# Nanobody mutations against a bacterial BON domain-containing protein

The target is a BON domain-containing protein from bacteria.

Target sequence: MMRTDAELKADLMERIDSLPSINKADIEVFVDHGEVTLNGHVDTYQTRFQVERTARRVQGMRALQIKIKPTETIHKRGSR

Starting nanobody, numbered sequentially rather than by an antibody scheme: QVQLVESGGGLVQAGGSLRLSCAASGATFKPNLWTWFRQAPGKEREFVAAVDWGEDSITYLPSVKGRFTISRDNAKNTVYLQMSSLKPEDTAVYYCGGGEYSGGRVRIGKFYWGQGTQVTVSS

A model of the two together, with the target as the first chain:
Amino acid sequence: MMRTDAELKADLMERIDSLPSINKADIEVFVDHGEVTLNGHVDTYQTRFQVERTARRVQGMRALQIKIKPTETIHKRGSR
Amino acid sequence: QVQLVESGGGLVQAGGSLRLSCAASGATFKPNLWTWFRQAPGKEREFVAAVDWGEDSITYLPSVKGRFTISRDNAKNTVYLQMSSLKPEDTAVYYCGGGEYSGGRVRIGKFYWGQGTQVTVSS
Repeated sequence: MMRTDAELKADLMERIDSLPSINKADIEVFVDHGEVTLNGHVDTYQTRFQVERTARRVQGMRALQIKIKPTETIHKRGSR
Repeated sequence: QVQLVESGGGLVQAGGSLRLSCAASGATFKPNLWTWFRQAPGKEREFVAAVDWGEDSITYLPSVKGRFTISRDNAKNTVYLQMSSLKPEDTAVYYCGGGEYSGGRVRIGKFYWGQGTQVTVSS
């Protein structure tokens, strides 16, 4: 059963906007013929994980691509 | 500040009609994606209808298709939901949502929701 891009946009916006800590995020939702891309930045890895899980629960997407980058600092040992 | 204000809810007999309105405030906020969701007692919010650019971009929840009509008046910055052949299962708080998108993208934080209007359909 096919959902329109308008319906997918609305459902994604409703679900993502209700997440805690989302007010510090800069996320764009792009939908084209049922193919969804989430792009932007969030403050933590936990917020990225929450957004991804929430988006994956939406039914009717033909594809989902997550291009969200957390901005929190990560220290790695070694040459860094 | 952007505000969306719903109106037109109320108590109606089964088989009756109501027209919901949702007006966006602010001279610079002109949504090009409008949606209606509803929430019945004890249930999650449910998608009802959406409209974006062009008439080809209108979508309805299957159980309301043919009974509800979404429309907009760009001059009044307002979206409507004309509801007919109402059933008790349509009882819910109805929420409008709206946002501007650019380049085919909708930003979190630039999509706004109203506070809701109660619709009660008695048998």

Every structure and binding outcome here comes from computation, not experiment.

## CDR2 and CDR3 at the target's helix and strand

Step 1. With the starting nanobody as the reference, what does T59V/I108P do?

Prediction: The pair is predicted to be damaging, and the variant has no reliably modelled pose. In the reference, Thr59 of CDR2 hydrogen-bonds to the target's Thr4 and packs against Thr4 and Glu7. Ile108 of CDR3 rests on the target's Met13, Ile16 and Ile27, and makes a backbone hydrogen bond with Ile27. Valine lacks threonine's hydroxyl, and proline lacks a backbone NH, so either mutation could be responsible.

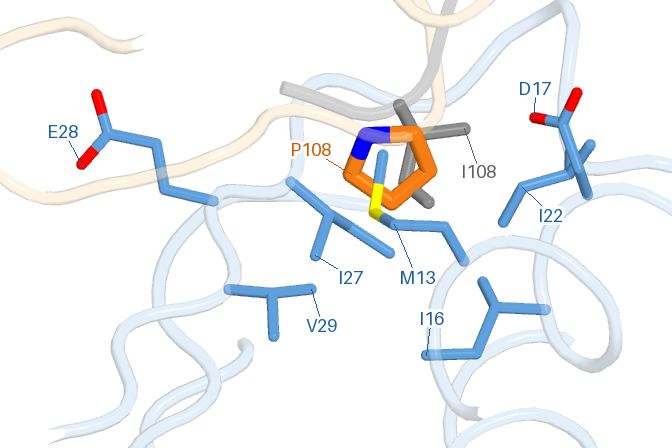
I108P is shown near target Met13, Ile16 and Ile27, with the old side chain gray, the new one orange and the target's residues blue. Only one of the repeated predictions is pictured each time, with dashes for its possible hydrogen bonds; the text counts only contacts that most of the models share.

Step 2. How does T59F fare in CDR2?

Prediction: Predicted binding is weaker, again without a trustworthy pose. Phenylalanine cannot supply a side-chain hydrogen bond to the target's Thr4, and its ring is much larger than the threonine that fits against Thr4 and Glu7. The site probably prefers a small polar residue, although the effects of size and polarity cannot be separated here.

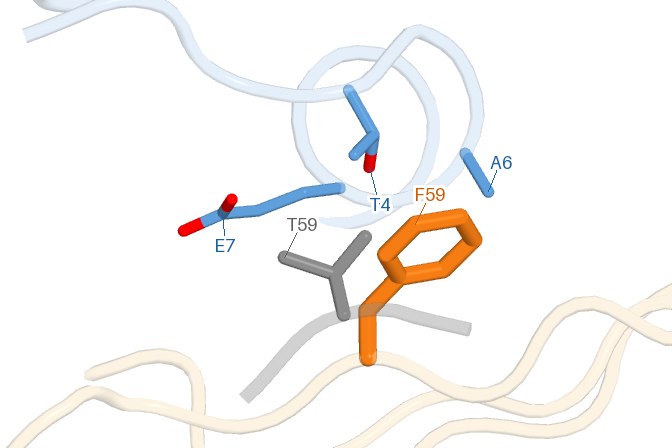
T59F is shown with target Thr4, Ala6 and Glu7.

Step 3. What follows from V106Y in CDR3?

Prediction: The mutation is predicted to be tolerated, with no clear gain, and the reference is unchanged. The binder's Val106 packs on Met13 of the target's helix and makes a backbone hydrogen bond with Val29 of its strand. Tyrosine keeps both interactions and also reaches the target's Lys9. The backbone pairing, available to either residue, may matter more here than side-chain size.

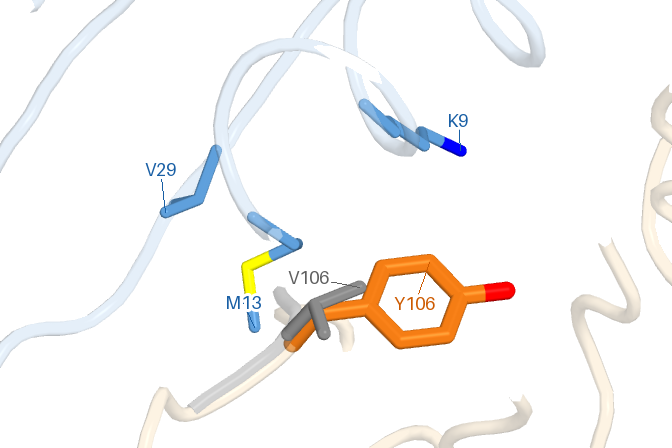
V106Y is shown with target Lys9, Met13 and Val29.

Step 4. What is the effect of Y101F, which removes a hydroxyl from CDR3?

Prediction: Predicted binding is stronger, and this variant becomes the reference. The binder's Tyr101 only grazes the target's Lys9, whereas Phe101 packs against Lys9 and Met13. Nearby, the binder's Gly104 gains a backbone hydrogen bond with the target's Val31, extending the pairing along the strand. Losing the hydroxyl may let the ring and the surrounding loop settle more closely against the target.

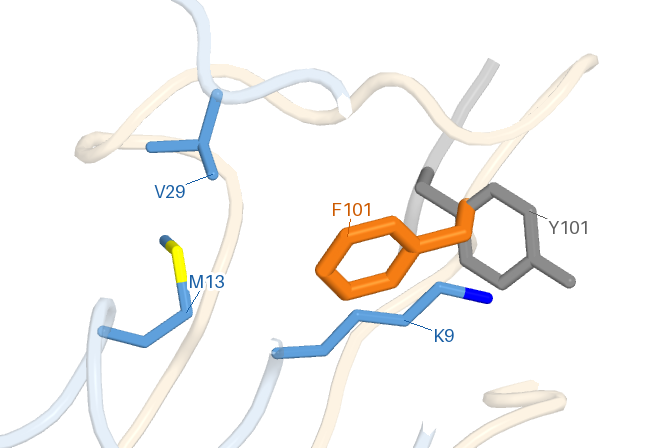
Y101F is shown with target Lys9, Met13 and Val29.

## CDR3 along the strand and beside Met13

Step 5. How does R105Y/F111G compare with the reference, now carrying Phe101?

Prediction: This combination is predicted to be deleterious. The binder's Arg105 lies on the target's Glu28 and Phe30 and forms a salt bridge with Glu28. Tyr105 packs on Glu28, Val29 and Phe30 but has no charge to pair. Meanwhile, glycine at 111 gives up phenylalanine's packing on the target's Met13 and merely brushes Asp17.

Other contacts shift too. The binder's Gly104 loses its bond to the target's Val31, Val106 trades the target's Met13 for Lys9, and framework Arg45 leaves the target's Glu14. The binder's Arg107 gains a salt bridge to the target's Glu28, and Ile108 gains packing on the target's Val29, but these evidently do not compensate. Neither mutation can be blamed individually.

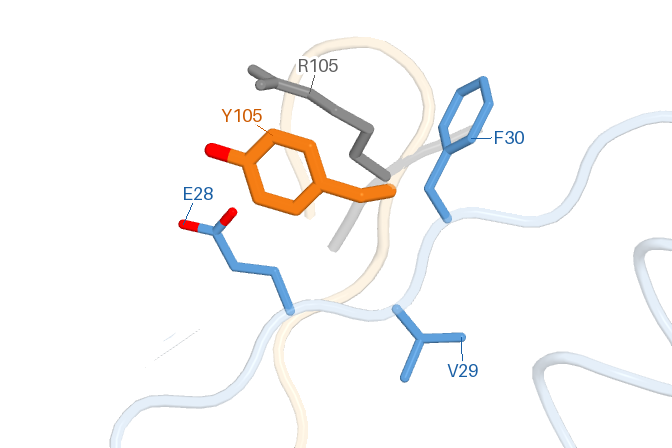
R105Y is shown with target Glu28, Val29 and Phe30.

Step 6. What happens when G103K/G104Y replaces neighboring glycines in CDR3?

Prediction: The variant has weaker predicted binding. At binder position 103, a faint contact with the target's Phe30 gives way to an equally faint one with Lys9. Tyr104 keeps the backbone bond to the target's Val31 and adds packing on Phe30 and Asp32, while the binder's Arg107 gains a salt bridge to the target's Glu28. The contacts do not explain the decline, which may reflect the loop's need for glycine's conformational freedom.

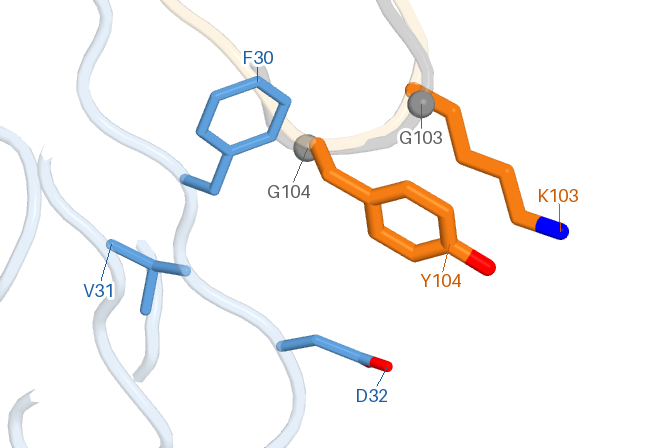
G103K/G104Y is shown with target Phe30, Val31 and Asp32.

Step 7. How does the CDR3 pair I108Y/F111L fare?

Prediction: Predicted binding is much weaker, and no dependable pose emerges. In the reference, the binder's Ile108 sits among nonpolar target residues, including Met13, Ile16 and Ile27, and Phe111 also covers Met13. Tyrosine may be too bulky or polar for the first site, and leucine may cover the second less well. The pair does not reveal which matters more.

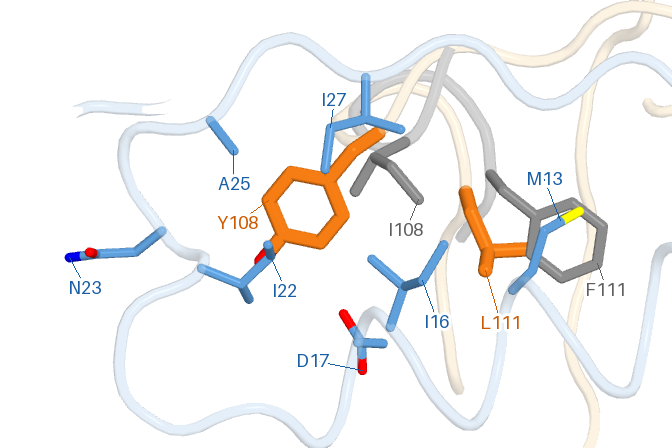
I108Y/F111L is shown with target residues including Met13, Ile16 and Ile27.

Step 8. What does G104Y do on its own?

Prediction: It is predicted to be damaging. The binder's Tyr104 retains the backbone bond with the target's Val31 and packs on Asp32, and Arg107 again picks up a salt bridge to the target's Glu28. Replacing Gly104 therefore carries a cost even without G103K. Since the hydrogen bond survives, the cost may lie in the loop's conformation.

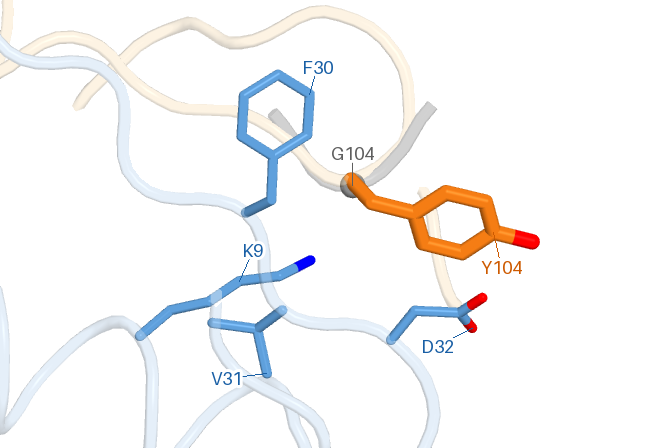
G104Y is shown with target Lys9, Phe30, Val31 and Asp32.

Step 9. What is the result of I108R/F111L?

Prediction: The pair is predicted to be strongly deleterious, leaving the binder's placement uncertain. Arginine would bring a charge into the nonpolar patch formed by the target's Met13, Ile16 and Ile27, a plausible penalty. However, this variant shares F111L with step 7, so losing the aromatic ring beside the target's Met13 could contribute to both results.

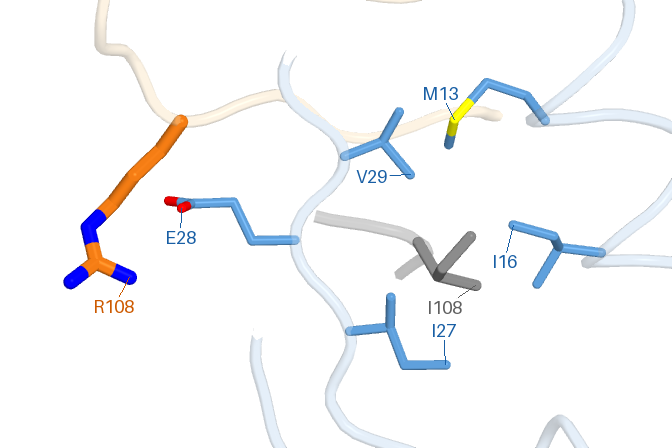
I108R is shown with target Met13, Ile16 and Ile27, with the variant laid onto the earlier design's pose.

Step 10. What does exchanging one positive side chain for another, R105K, do?

Prediction: The exchange is predicted to be neutral, so the reference keeps Arg105. Lysine still packs on the target's Glu28 and Phe30, but the salt bridge with Glu28 disappears. That particular bridge thus seems dispensable when a long, positively charged side chain remains along the strand.

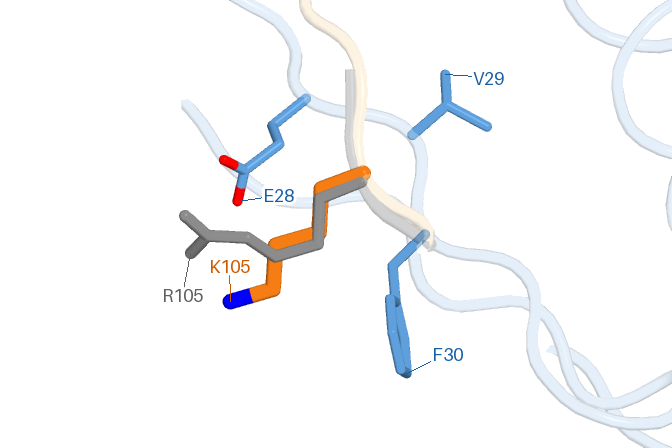
R105K is shown with target Glu28, Val29 and Phe30.

## CDR1 at the helix and CDR3 at Val31

Step 11. How does T35V in CDR1 affect the design?

Prediction: Weaker binding is predicted. Threonine and valine are similar in shape, and both pack on Ala10 of the target's helix, so the contacts offer no explanation. The hydroxyl of Thr35 may help organize the nanobody itself, though that is conjecture.

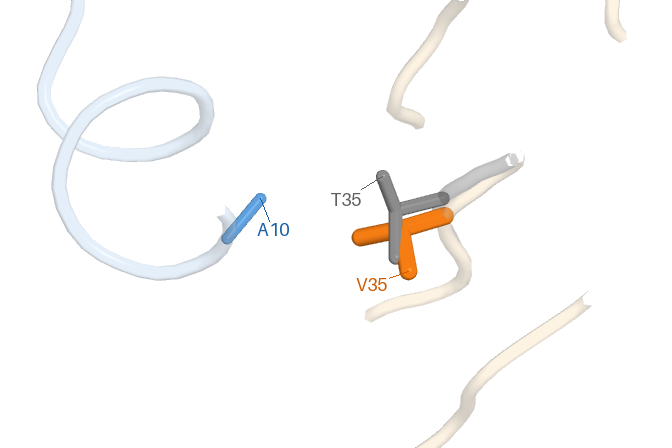
T35V is shown with target Ala10.

Step 12. What comes of placing valine at the strand contact with G104V?

Prediction: This mutation is predicted to be deleterious. The binder's Val104 preserves the backbone bond to the target's Val31 and adds packing on Phe30. Valine is much smaller than tyrosine, so the cost at this position is not peculiar to a large ring. Both residues restrict backbone angles that glycine can adopt easily.

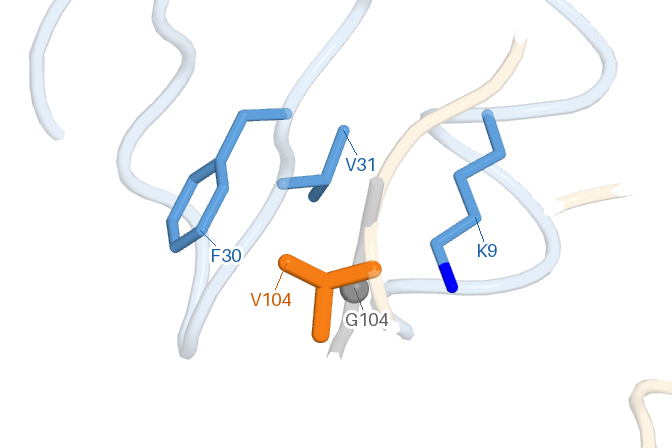
G104V is shown with target Lys9, Phe30 and Val31.

Step 13. How does leucine compare at the same position, in G104L?

Prediction: Predicted binding is again weaker than the reference's. The binder's Leu104 keeps the bond with the target's Val31 and packs against Asp32. Unlike valine, leucine does not branch next to the backbone, yet it also carries a penalty. The shared problem is probably the loss of glycine itself.

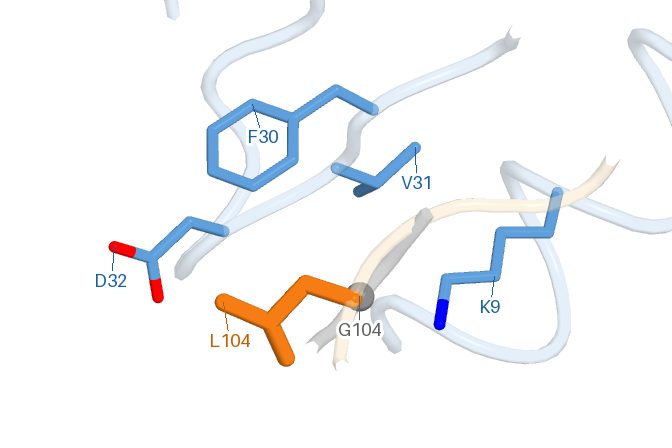
G104L is shown with target Lys9, Phe30, Val31 and Asp32.

Step 14. What does the larger side chain of L33F do in CDR1?

Prediction: L33F is predicted to be advantageous and joins Phe101 in the new reference. The binder's Leu33 packs on the target's Ala6 and Lys9, and phenylalanine extends that contact to Ala10. Framework Trp113 also gains packing on the target's Asp17. The small alanines probably leave room for a broad ring to lie against the helix and the hydrocarbon part of Lys9.

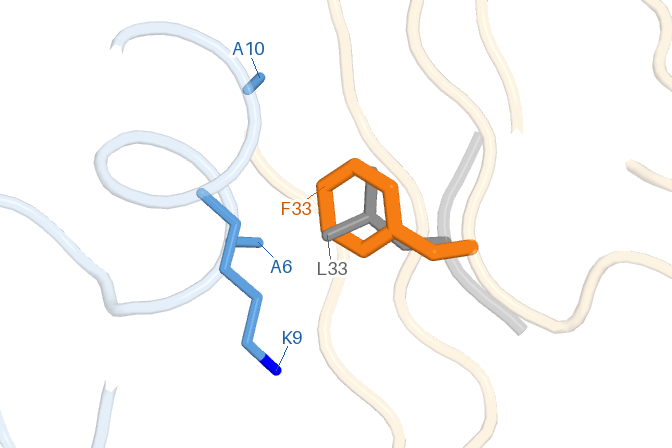
L33F is shown with target Ala6, Lys9 and Ala10.

Step 15. With Phe33 in place, what does G104L do?

Prediction: In this background, predicted binding is far weaker. The binder's Leu104 packs on the target's Phe30 and Asp32 and remains bonded to Val31. Elsewhere, the binder's Glu55 loses a salt bridge with the target's Lys9, although it also escapes the like charge of Asp5. Framework Trp113 loses packing on the target's Met13. These distant changes may mean that replacing the glycine shifts how the whole nanobody sits.

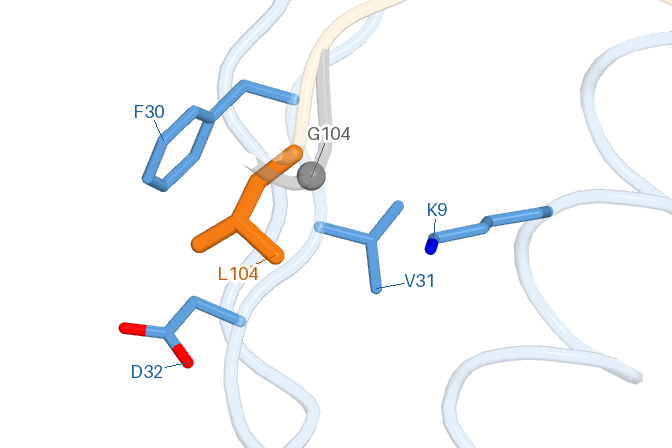
G104L is shown in the Phe33 background with target Lys9, Phe30, Val31 and Asp32.

## CDR3 near Lys9 and the helix-strand junction

Step 16. What is the effect of introducing serines into CDR3 with F101S/G109S?

Prediction: The pair is predicted to be beneficial, and both mutations enter the reference alongside Phe33. The binder's Phe101 packs on the target's Lys9, whereas Ser101 hydrogen-bonds to it. Gly109 has no persistent target contact, and Ser109 only skims the target's Ala25. Framework Trp113 gains a hydrogen bond to the target's Asp17 while losing its packing on Met13, and the binder's Glu55 loses its salt bridge to the target's Lys9.

The new hydrogen bonds may outweigh those losses, but neither serine is tested alone. Together with step 4, this suggests that position 101 can engage the target's Lys9 through either close packing or a well-placed hydroxyl.

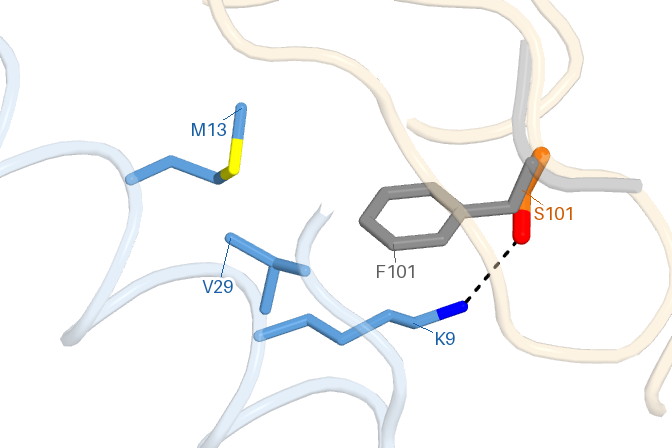
F101S is shown with target Lys9, Met13 and Val29.

Step 17. What does changing the side chain's branching with I108L do?

Prediction: I108L is predicted to be tolerated, with about the same result as the reference, which keeps Ile108. Both residues pack on the target's Met13, Ile16 and Ile27 and make the backbone bond with Ile27. Leucine gives up contact with the target's Val29 and reaches Asp17 and Ile22 instead. The patch appears to accept either medium-sized aliphatic shape.

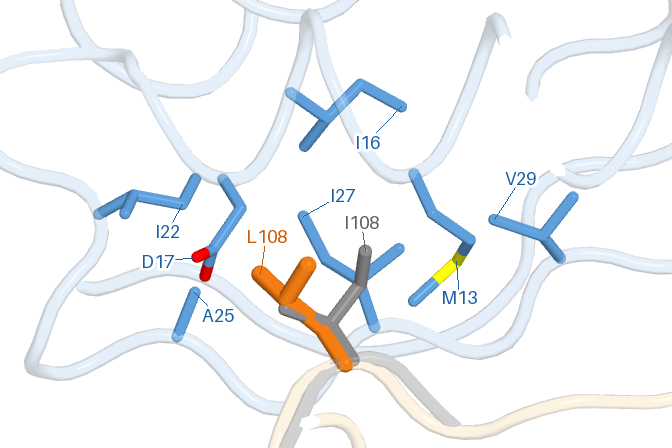
I108L is shown with target residues including Met13, Ile16, Ile22, Ile27 and Val29.

## The interface as a whole

The best design is the reference from step 16, which differs from the start by L33F/Y101S/G109S. Its predicted binding is much stronger than the starting nanobody's, and its interface is modelled with confidence.

Final sequence: QVQLVESGGGLVQAGGSLRLSCAASGATFKPNFWTWFRQAPGKEREFVAAVDWGEDSITYLPSVKGRFTISRDNAKNTVYLQMSSLKPEDTAVYYCGGGESSGGRVRISKFYWGQGTQVTVSS

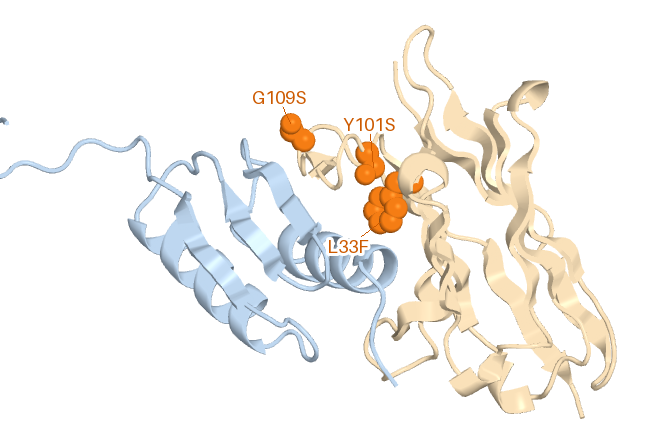
The final complex is shown with the target pale blue, the binder pale orange and the side chains that differ from the start as orange spheres.

Along the target's strand, the predictions favor backbone pairing of binder positions 104, 106 and 108 with target Val31, Val29 and Ile27. Position 104 does best as glycine, 106 accepts valine or tyrosine, and 108 suits isoleucine or leucine against the nonpolar patch around target Met13. The binder's Phe111 also covers Met13. Arginine or lysine works at binder position 105 beside target Glu28, while Arg107 pairs with target Asp26.

Along the helix, the predictions favor an aromatic ring at binder position 33 over target Ala6, Lys9 and Ala10, and keeping threonine at 35 and 59. Lys9 has polar partners in the binder's Asp52 and Ser101, the latter supported only together with Ser109. Framework residues Phe37, Arg45, Phe47 and Trp113 complete the contact with the helix, but none is tested by mutation.

The predictions argue against any of the tested side chains at binder position 104, valine at 35 and phenylalanine at 59. They also disfavor variants with proline, tyrosine or arginine at 108, or without Phe111, although those mutations appear only in pairs. Added contacts alone are a poor guide here, since every replacement of Gly104 adds packing and still weakens predicted binding.